# Design review: an antibody Fv against an XRE family transcriptional regulator

The site on this XRE family transcriptional regulator from Betaproteobacteria poses a problem of mixed chemistry. Its helices and loops place basic, acidic and neutral polar side chains beside small nonpolar patches, and a binder must cover that surface while compensating for the water it strips from polar groups. All structures and effects described here are computed, not measured.

Target sequence: MKPHEKLPQPSPDEVRAARKAVGLPQTEASQVVSDAGAKGYRTWQRYEAPLGSADHRPIPNGVWELFLLRTDQHPTHLMVNRKAVPTAKSTASLRTVGR

Starting Fv: VH: EVQLVQSGPELKKPGASVKVSCKASGYTFTDFGMNWVRQAPGQGLEWMGWIKTKTGEPTYADDFKGRFVFSLDTSVSTAYLQISSLKAEDTAVYYCERGWGSINWGQGTLVTVSS VL: DIQVTQSPSSLSASVGDRVTITCITSTDVEKVLNWYQQKPGKVPKLLISGSDDLMPGVPSRFSGSGSGTDFTLTISSLQPEDVATYYCLQLYDDVATFGQGTKVEIK

Predicted starting complex, target first:
């Protein structure tokens, strides 16, 4: 089985757009992927800071992918509760085909 | 849909205790902390503190260290605010709010403390 | 705790007027400051996150600016439905602080 392909590194504008698509302020967006309070919020602001600014920090690929999965925005995969998987249905139907 | 549903209004006498509940639905409860905000009648918003839903660790603003206790029951996705030794000046609407500066507020719980 | 001074405490303006509300923090909070609107009898509504990031569905007449210690909410052309109390909230440390609020009324 081929490993899951890594997503491309998003730009700050793409990070912001993904957050806005689910209507989250930066504070809640940070809590999707971190349980740090104010520090998480400050880190998330740096993910959205313009390229070239001293404040910019690229979002780690794992953090980005987790954010997309938890907000149902991942282009090829979705999260399901292991207990909610139907035993009477093929597990192949768990995979989201595209968006 | 994210919802925070708070318990109903309370009428209490001075010296009593009250426990306000905030039941969350529409998301994974432990993904976001829970804030508590107070608003006395005709007054502004006061941030009381927050509780980390993964750990149960509370943080209180200075004015709310003492008689105010945050707690959780993660099995029912519910946060609680307990106020002991109620005083007349505790009369207020108490809000729960998901996360830090979020869009998701509970409807508020009026606690009235009156002789 | 970080102190937040919001001004003015109240204002009255005509429909179409430009309205400016300010918040000043006691220490540098970068851009970690939100603005809320609370209409009478309603729960607060987040208008602007992170100093200048307008929330979806908020009219474009609302804008925010500032970084560090000085922050501004601007309503470019006041409308009757903007009658409310406005609050800033700093979120820089694990203890957040609201400004005292600004009650906005129509003359």
């Amino acid at each position: 089985m081929k490993p899951h392909e890594k997503l491309p590194q998003p730009s700050p504008d793409e990070v912001r757009a993904a957050r806005k698509a689910v209507g989250l302020p930066q504070t809640e967006a940070s809590q999707v992927v971190s349980d740090a309070g104010a520090k998480g919020y400050r880190t998330w602001q740096r993910y959205e800071a313009p390229l070239g600014s001293a404040d910019h920090r690229p979002i780690p690929n794992g953090v980005w992918e987790l954010f997309l999965l938890r907000t149902d925005q991942h282009p090829t995969h979705l999260m399901v509760n292991r207990k909610a998987v139907p035993t009477a249905k093929s597990t192949a139907s768990l995979r989201t085909v595209g968006r | 849909e994210v919802q925070l549903v708070q318990s109903g209004p309370e009428l209490k006498k001075p010296g009593a205790s009250v426990k306000v509940s905030c039941k969350a639905s529409g998301y994974t409860f432990t993904d976001f902390g829970m804030n508590w905000v107070r608003q006395a009648p005709g007054q502004g918003l006061e941030w009381m503190g927050w509780i980390k839903t993964k750990t149960g660790e509370p943080t209180y603003a200075d004015d709310f260290k003492g008689r105010f206790v945050f707690s959780l029951d993660t099995s029912v996705s519910t946060a609680y605010l307990q106020i002991s030794s109620l005083k007349a000046e505790d009369t207020a609407v108490y809000y729960c709010e998901r996360g830090w500066g979020s869009i998701n507020w509970g409807q508020g719980t009026l606690v009235t403390v009156s002789s | 705790d970080i102190q937040v001074t919001q001004s003015p405490s109240s204002l009255s303006a005509s429909v179409g007027d430009r309205v400016t509300i300010t918040c000043i923090t006691s220490t540098d909070v970068e851009k970690v400051l939100n603005w809320y609107q609370q209409k009478p009898g309603k729960v607060p509504k987040l208008l602007i996150s992170g100093s200048d990031d307008l929330m979806p569905g908020v009219p474009s007449r609302f804008s925010g600016s500032g970084s560090g210690t000085d922050f501004t909410l601007t309503i470019s052309s006041l409308q009757p439905e903007d009658v409310a109390t406005y609050y800033c909230l700093q979120l820089y440390d694990d203890v957040a602080t609201f400004g005292q609020g600004t009650k906005v009324e129509i003359k």

Numbering is sequential along each chain and follows no antibody scheme. Binder residues carry VH or VL, and all others belong to the target. Each trial modifies the working design, the best so far, and only improvements are carried forward.

Trial 1. VH F32Y adds a hydroxyl to a CDR-H1 ring that rests against target Glu28, Gln31 and Val32. Given this substitution, binding is expected to diminish. No reliable bound structure emerges, so contacts cannot explain the loss, though a polar group may be costly to bury here.

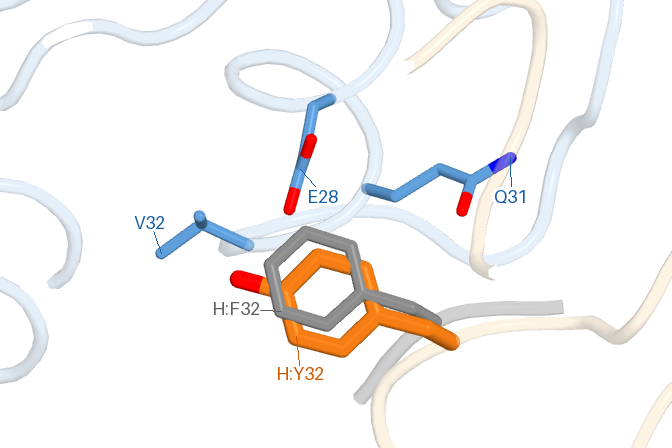
VH F32Y near target Glu28, Gln31 and Val32, with the old side chain gray, the new one orange and target residues blue. The close-ups each come from a single predicted structure, whose polar contacts are dashed; a bond that most other predictions lack is treated as absent in the text.

Trial 2. VL L54Q replaces a CDR-L2 leucine that only grazes target Lys20. In the prediction, it seems not to matter for binding. Glutamine stays just as peripheral, which probably explains the tolerance.

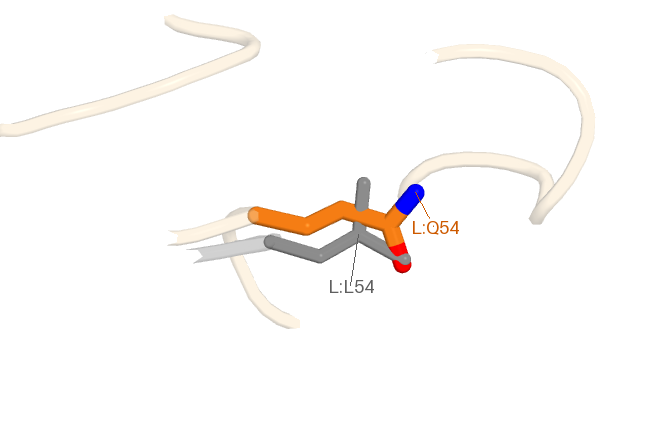
VL L54Q, with no target residue close enough to draw.

Trial 3. VH R98H changes the CDR-H3 arginine that forms a salt bridge with target Glu28. As modelled, it may render the Fv a less potent binder than the working design. The resulting geometry is uncertain, but histidine, shorter and mostly uncharged, is unlikely to sustain that bridge.

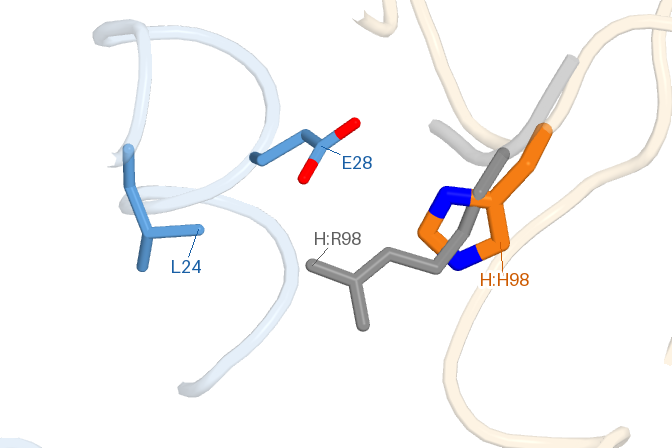
VH R98H with target Leu24 and Glu28.

Trial 4. VH F32L puts an aliphatic side chain in place of the ring contacting target Glu28, Gln31 and Val32. Predicted affinity turns out essentially unchanged. Leucine lies against Gln31, and the VH Ile103 backbone gains a hydrogen bond to Glu28, while VH Asp31 loses its salt bridge to Arg70 and VH Gly33 its bond to Gln31. A nonpolar side chain apparently suffices without being aromatic.

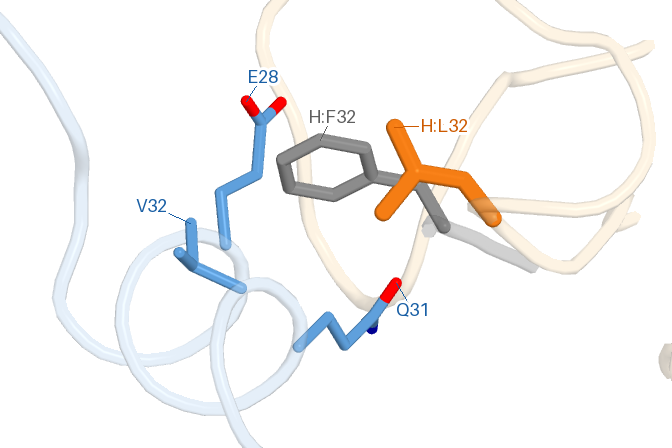
VH F32L with target Glu28, Gln31 and Val32.

Trial 5. VL L33D introduces a charge in CDR-L1, where leucine brushes target Tyr41. Computed binding is on par with that of the working design. Aspartate finds no lasting partner, VL Tyr92 disengages from Arg42, and the VH Asp31 bridge to Arg70 disappears. Those contacts may be dispensable, or offset by a new hydrogen bond from VL Ser49 to the Gln26 backbone.

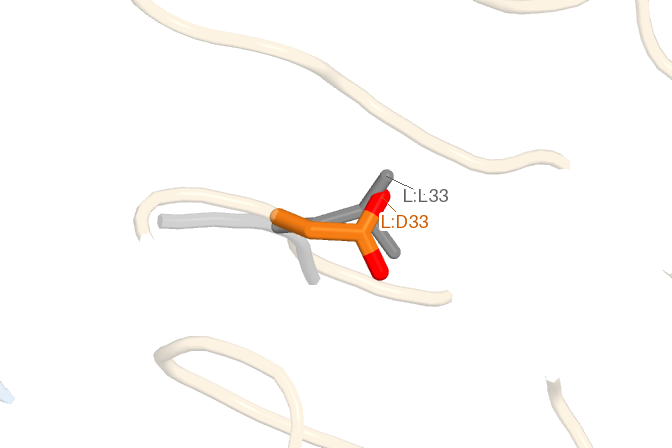
VL L33D, with no target residue within drawing range.

Trial 6. VH G33S adds a small side chain to a CDR-H1 residue whose backbone hydrogen-bonds to target Gln31. With this change, the model expects improved binding. Serine keeps the backbone bond and adds another to Gln31 through its hydroxyl, probably securing the glutamine more firmly. The substitution joins the working design.

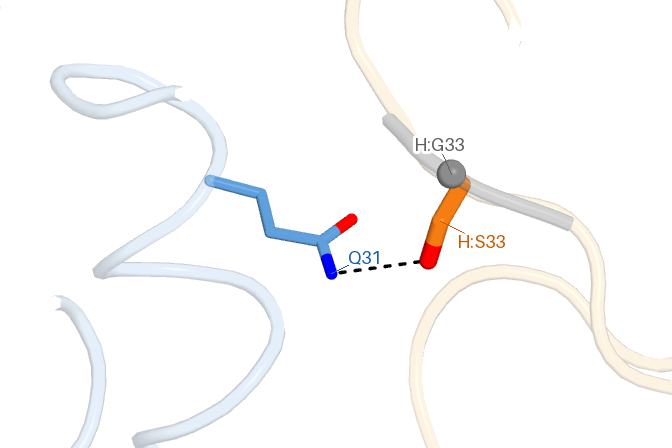
VH G33S with target Gln31.

Trial 7. VH D31L exchanges the CDR-H1 aspartate that pairs with target Arg70 for a nonpolar residue. In the prediction, it seems to help binding greatly. Leucine settles against Val32 and Arg70, and VH Lys54 no longer sits near the like-charged Arg70 in this structure. Covering valine and arginine's hydrocarbon stem plausibly yields more than a salt bridge that competes with water. The substitution is carried forward.

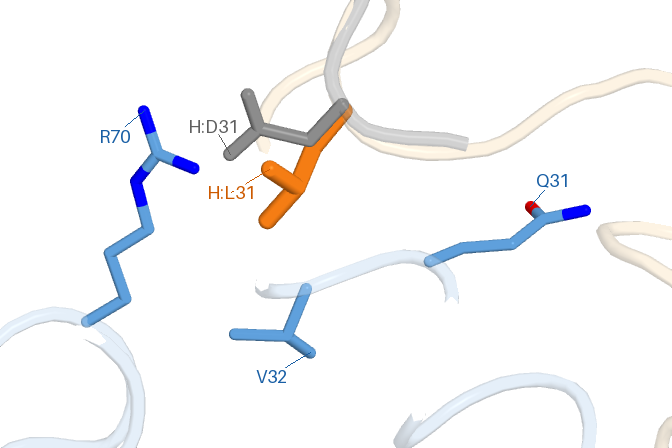
VH D31L with target Gln31, Val32 and Arg70.

Trial 8. VH S102N enlarges a CDR-H3 serine that touches and hydrogen-bonds to target Glu28. The calculation suggests a far less potent binder than the working design. Asparagine holds no stable contact, and VH Lys52 loses its bond to the Asp35 backbone, although VH Ile103 now meets Pro25 and VL Leu91 meets Thr27. The amide may be too bulky here, shifting the interface.

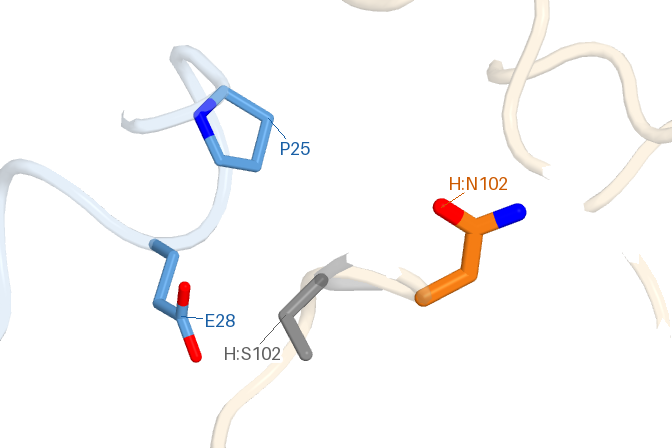
VH S102N with target Pro25 and Glu28.

Trial 9. VH N104S + VL L54Q alters a CDR-H3 residue at the fringe of target Glu28 and the CDR-L2 leucine near Lys20. Modelled affinity comes out about the same. VH Ser104 has no persistent contact, while the VL Gln54 backbone bonds to Lys20. Both positions seem marginal, even with an added hydrogen bond.

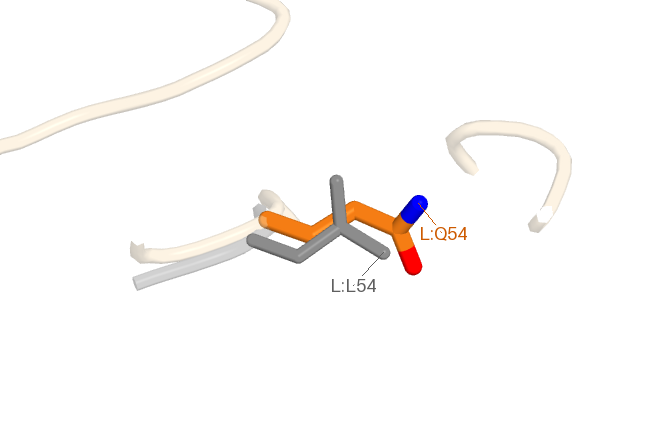
VL L54Q from this pair, with no target residue near enough to show.

Trial 10. VH S102G + VL V32A trims both the serine bonded to target Glu28 and a CDR-L1 valine lying against Tyr41 and Arg42. Predicted binding is better than that of the working design. VH Gly102 skims Pro25, Thr27 and Glu28, and VL Ala32 retains Tyr41. VH Ile103 gains contact with Pro25 and a backbone bond to Glu28, though VH Glu97 also approaches that acid. Glycine may let the loop seat more closely, but neither substitution is tested alone. Both are kept.

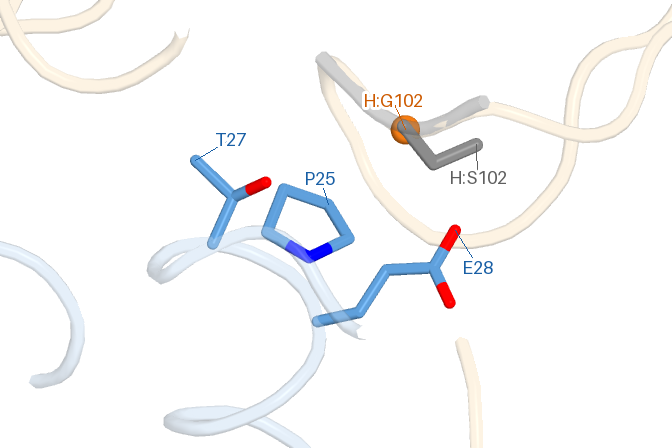
VH S102G with target Pro25, Thr27 and Glu28.

Trial 11. VH F32N places a small amide where phenylalanine covers target Glu28, Gln31 and Val32. Given this substitution, binding is expected to fall sharply. Asparagine scarcely reaches Glu28 and Gln31, VH Leu31 leaves Val32, and VH Lys54 loses a salt bridge to Asp35. Together with the tyrosine and leucine results, this suggests a need for wholly nonpolar bulk.

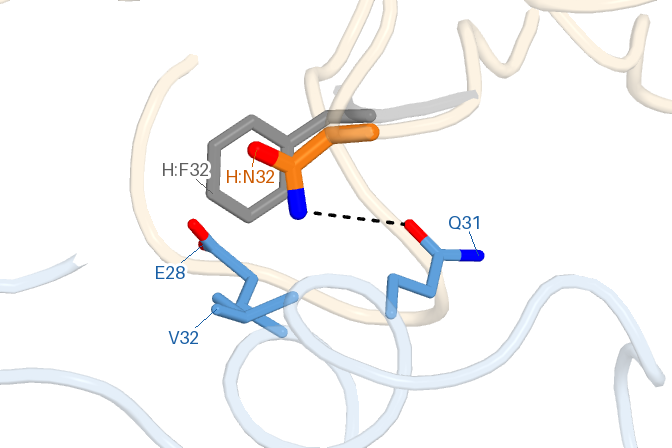
VH F32N with target Glu28, Gln31 and Val32.

Trial 12. VH W50Y + VH G101S changes a CDR-H2 tryptophan resting on target Gly37 and a CDR-H3 glycine whose backbone bonds to Thr27. In the model, the pair seems to hurt binding. VH Tyr50 only grazes Gly37, and VH Ser101 only brushes Pro25 and Thr27. The backbone bonds from VH positions 100 and 101 to Thr27 vanish, as does the VH Lys54 bridge to Asp35. The smaller ring, a disturbed loop or both could be responsible.

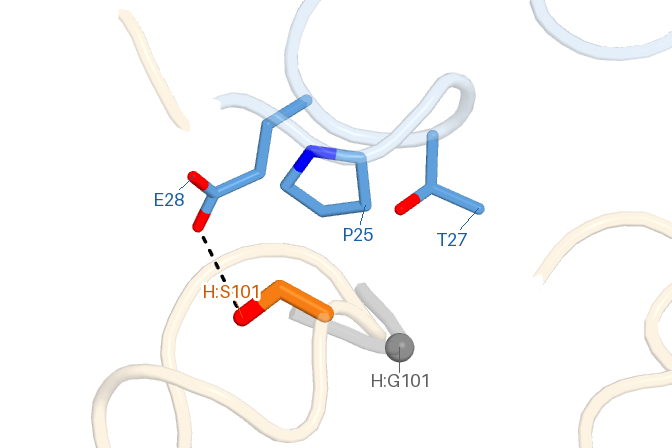
VH G101S with target Pro25, Thr27 and Glu28.

Trial 13. VL K31S shortens a CDR-L1 lysine that hydrogen-bonds through its backbone to target Gln45. The Fv is predicted to remain about as potent a binder as the working design. Serine preserves the bond, which presumably needs neither lysine's length nor its charge.

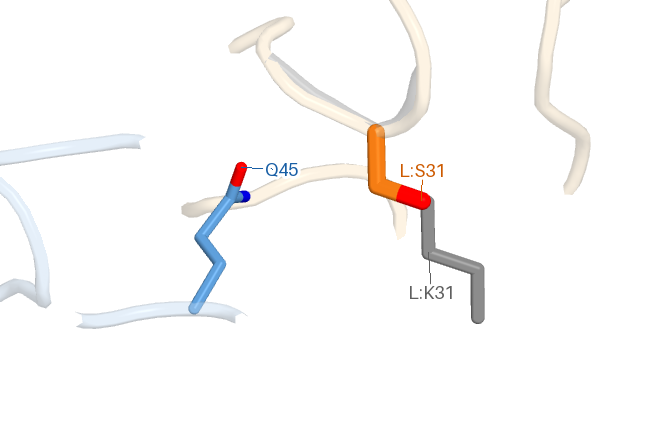
VL K31S with target Gln45.

Trial 14. VL Y92Q replaces a CDR-L3 tyrosine that lies along target Arg42 and bonds to it through the backbone. Computed affinity turns out much the same. Glutamine keeps both interactions and adds a side-chain hydrogen bond to Arg42, which may merely compensate for the missing ring.

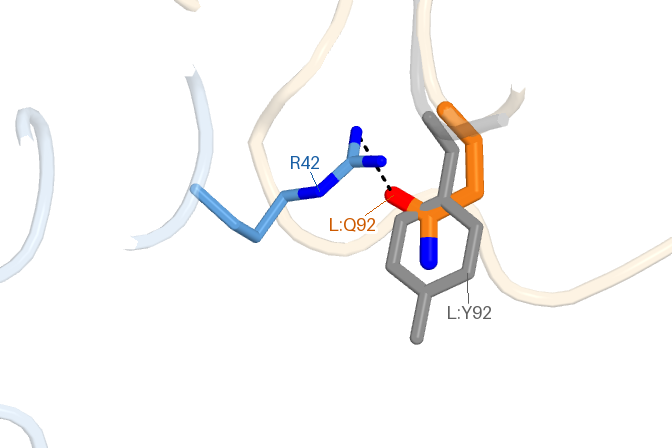
VL Y92Q with target Arg42.

Trial 15. VH G102N + VL L54V changes the glycine skimming target Pro25, Thr27 and Glu28 and the leucine grazing Lys20. Modelled binding is worse than that of the working design. Neither new residue engages the target steadily, and VH Ile103 loses its backbone bond to Glu28. Asparagine is the likelier cause in light of trial 8, although valine is not tested separately.

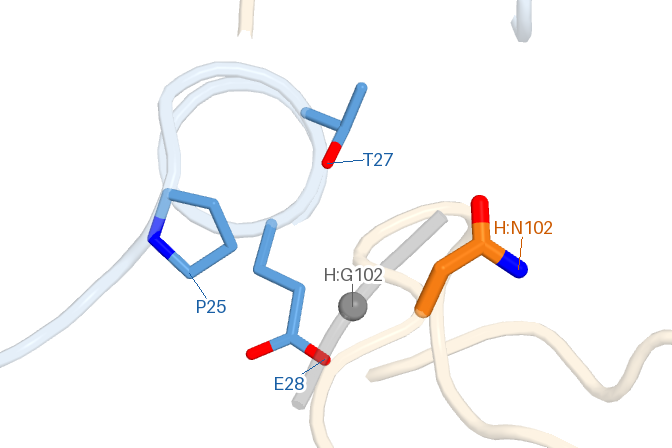
VH G102N with target Pro25, Thr27 and Glu28.

Trial 16. VL Y92F removes the hydroxyl from the ring beside target Arg42. For this change, the model expects essentially unaltered binding. Phenylalanine maintains the packing and the backbone bond, so the hydroxyl appears unnecessary.

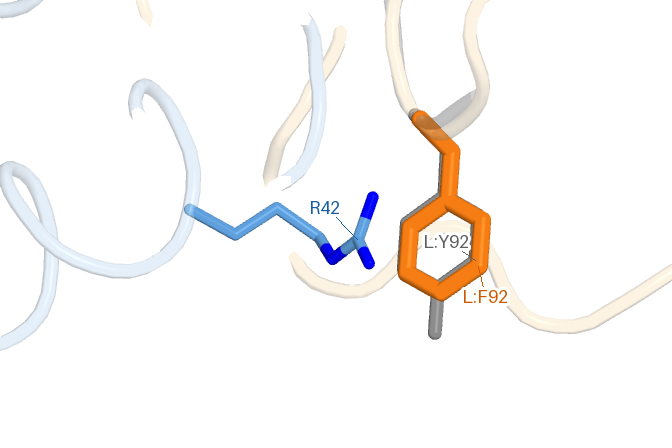
VL Y92F with target Arg42.

Trial 17. VH W100F shrinks a CDR-H3 aromatic residue that contacts target Thr27, Ala38 and Tyr41 and makes a backbone bond to Thr27. By prediction, it may leave the Fv about equally potent at binding. Phenylalanine retains the bond and packs only against Ala38, suggesting that tryptophan's wider reach adds little.

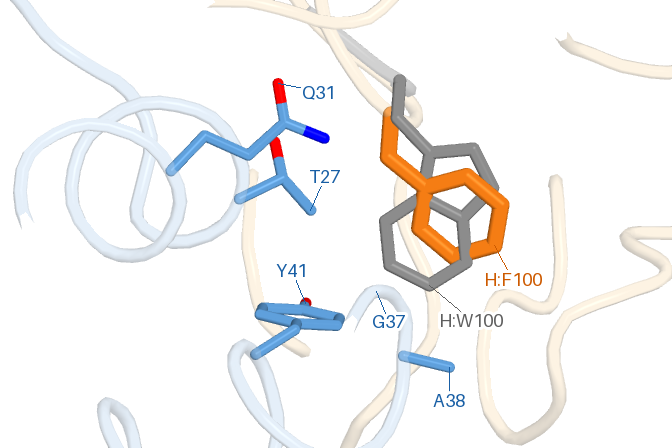
VH W100F with target Thr27, Gln31, Gly37, Ala38 and Tyr41.

The best design overall comes from trial 10 and carries VH D31L + VH G33S + VH S102G + VL V32A. It is predicted to bind far better than the starting Fv, and its interface is modelled with confidence.

Final Fv: VH: EVQLVQSGPELKKPGASVKVSCKASGYTFTLFSMNWVRQAPGQGLEWMGWIKTKTGEPTYADDFKGRFVFSLDTSVSTAYLQISSLKAEDTAVYYCERGWGGINWGQGTLVTVSS VL: DIQVTQSPSSLSASVGDRVTITCITSTDVEKALNWYQQKPGKVPKLLISGSDDLMPGVPSRFSGSGSGTDFTLTISSLQPEDVATYYCLQLYDDVATFGQGTKVEIK

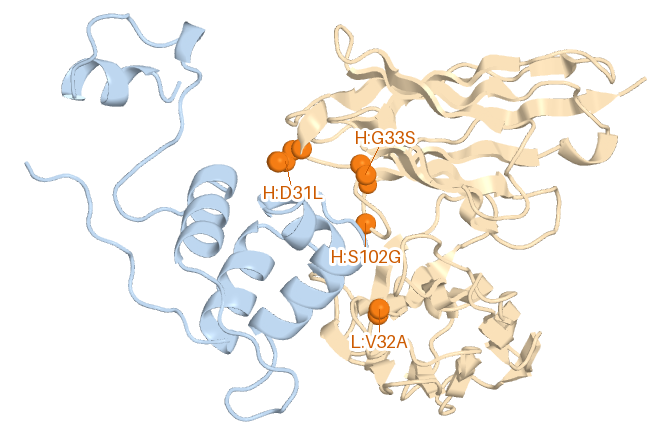
The final complex, with the target pale blue, the binder pale orange and side chains that differ from the start as orange spheres.

Against this target, the predictions favor nonpolar side chains at VH 31 and 32: leucine over target Val32 and Arg70, followed by phenylalanine or leucine. They also favor serine at VH 33 to hydrogen-bond with Gln31, and arginine at VH 98 to pair with Glu28. CDR-H3 holds Thr27 and Glu28 through its backbone, which seems best served by glycines at VH 101 and 102. That preference rests partly on paired substitutions, which are also the only evidence for VH Trp50 and VL Ala32.

The predictions allow more freedom at VL 31, VL 92 and VH 100, where backbone bonds survive the substitutions tried, and at peripheral VL 54. VL Glu30 pairs with Arg46, and VL Asp53 with Arg16, Arg19 and Lys20, so acids look suitable there, though alternatives are untested. The changes to avoid, as modelled, are polar groups at VH 32, histidine at VH 98, asparagine at VH 102 and the combination VH W50Y + VH G101S.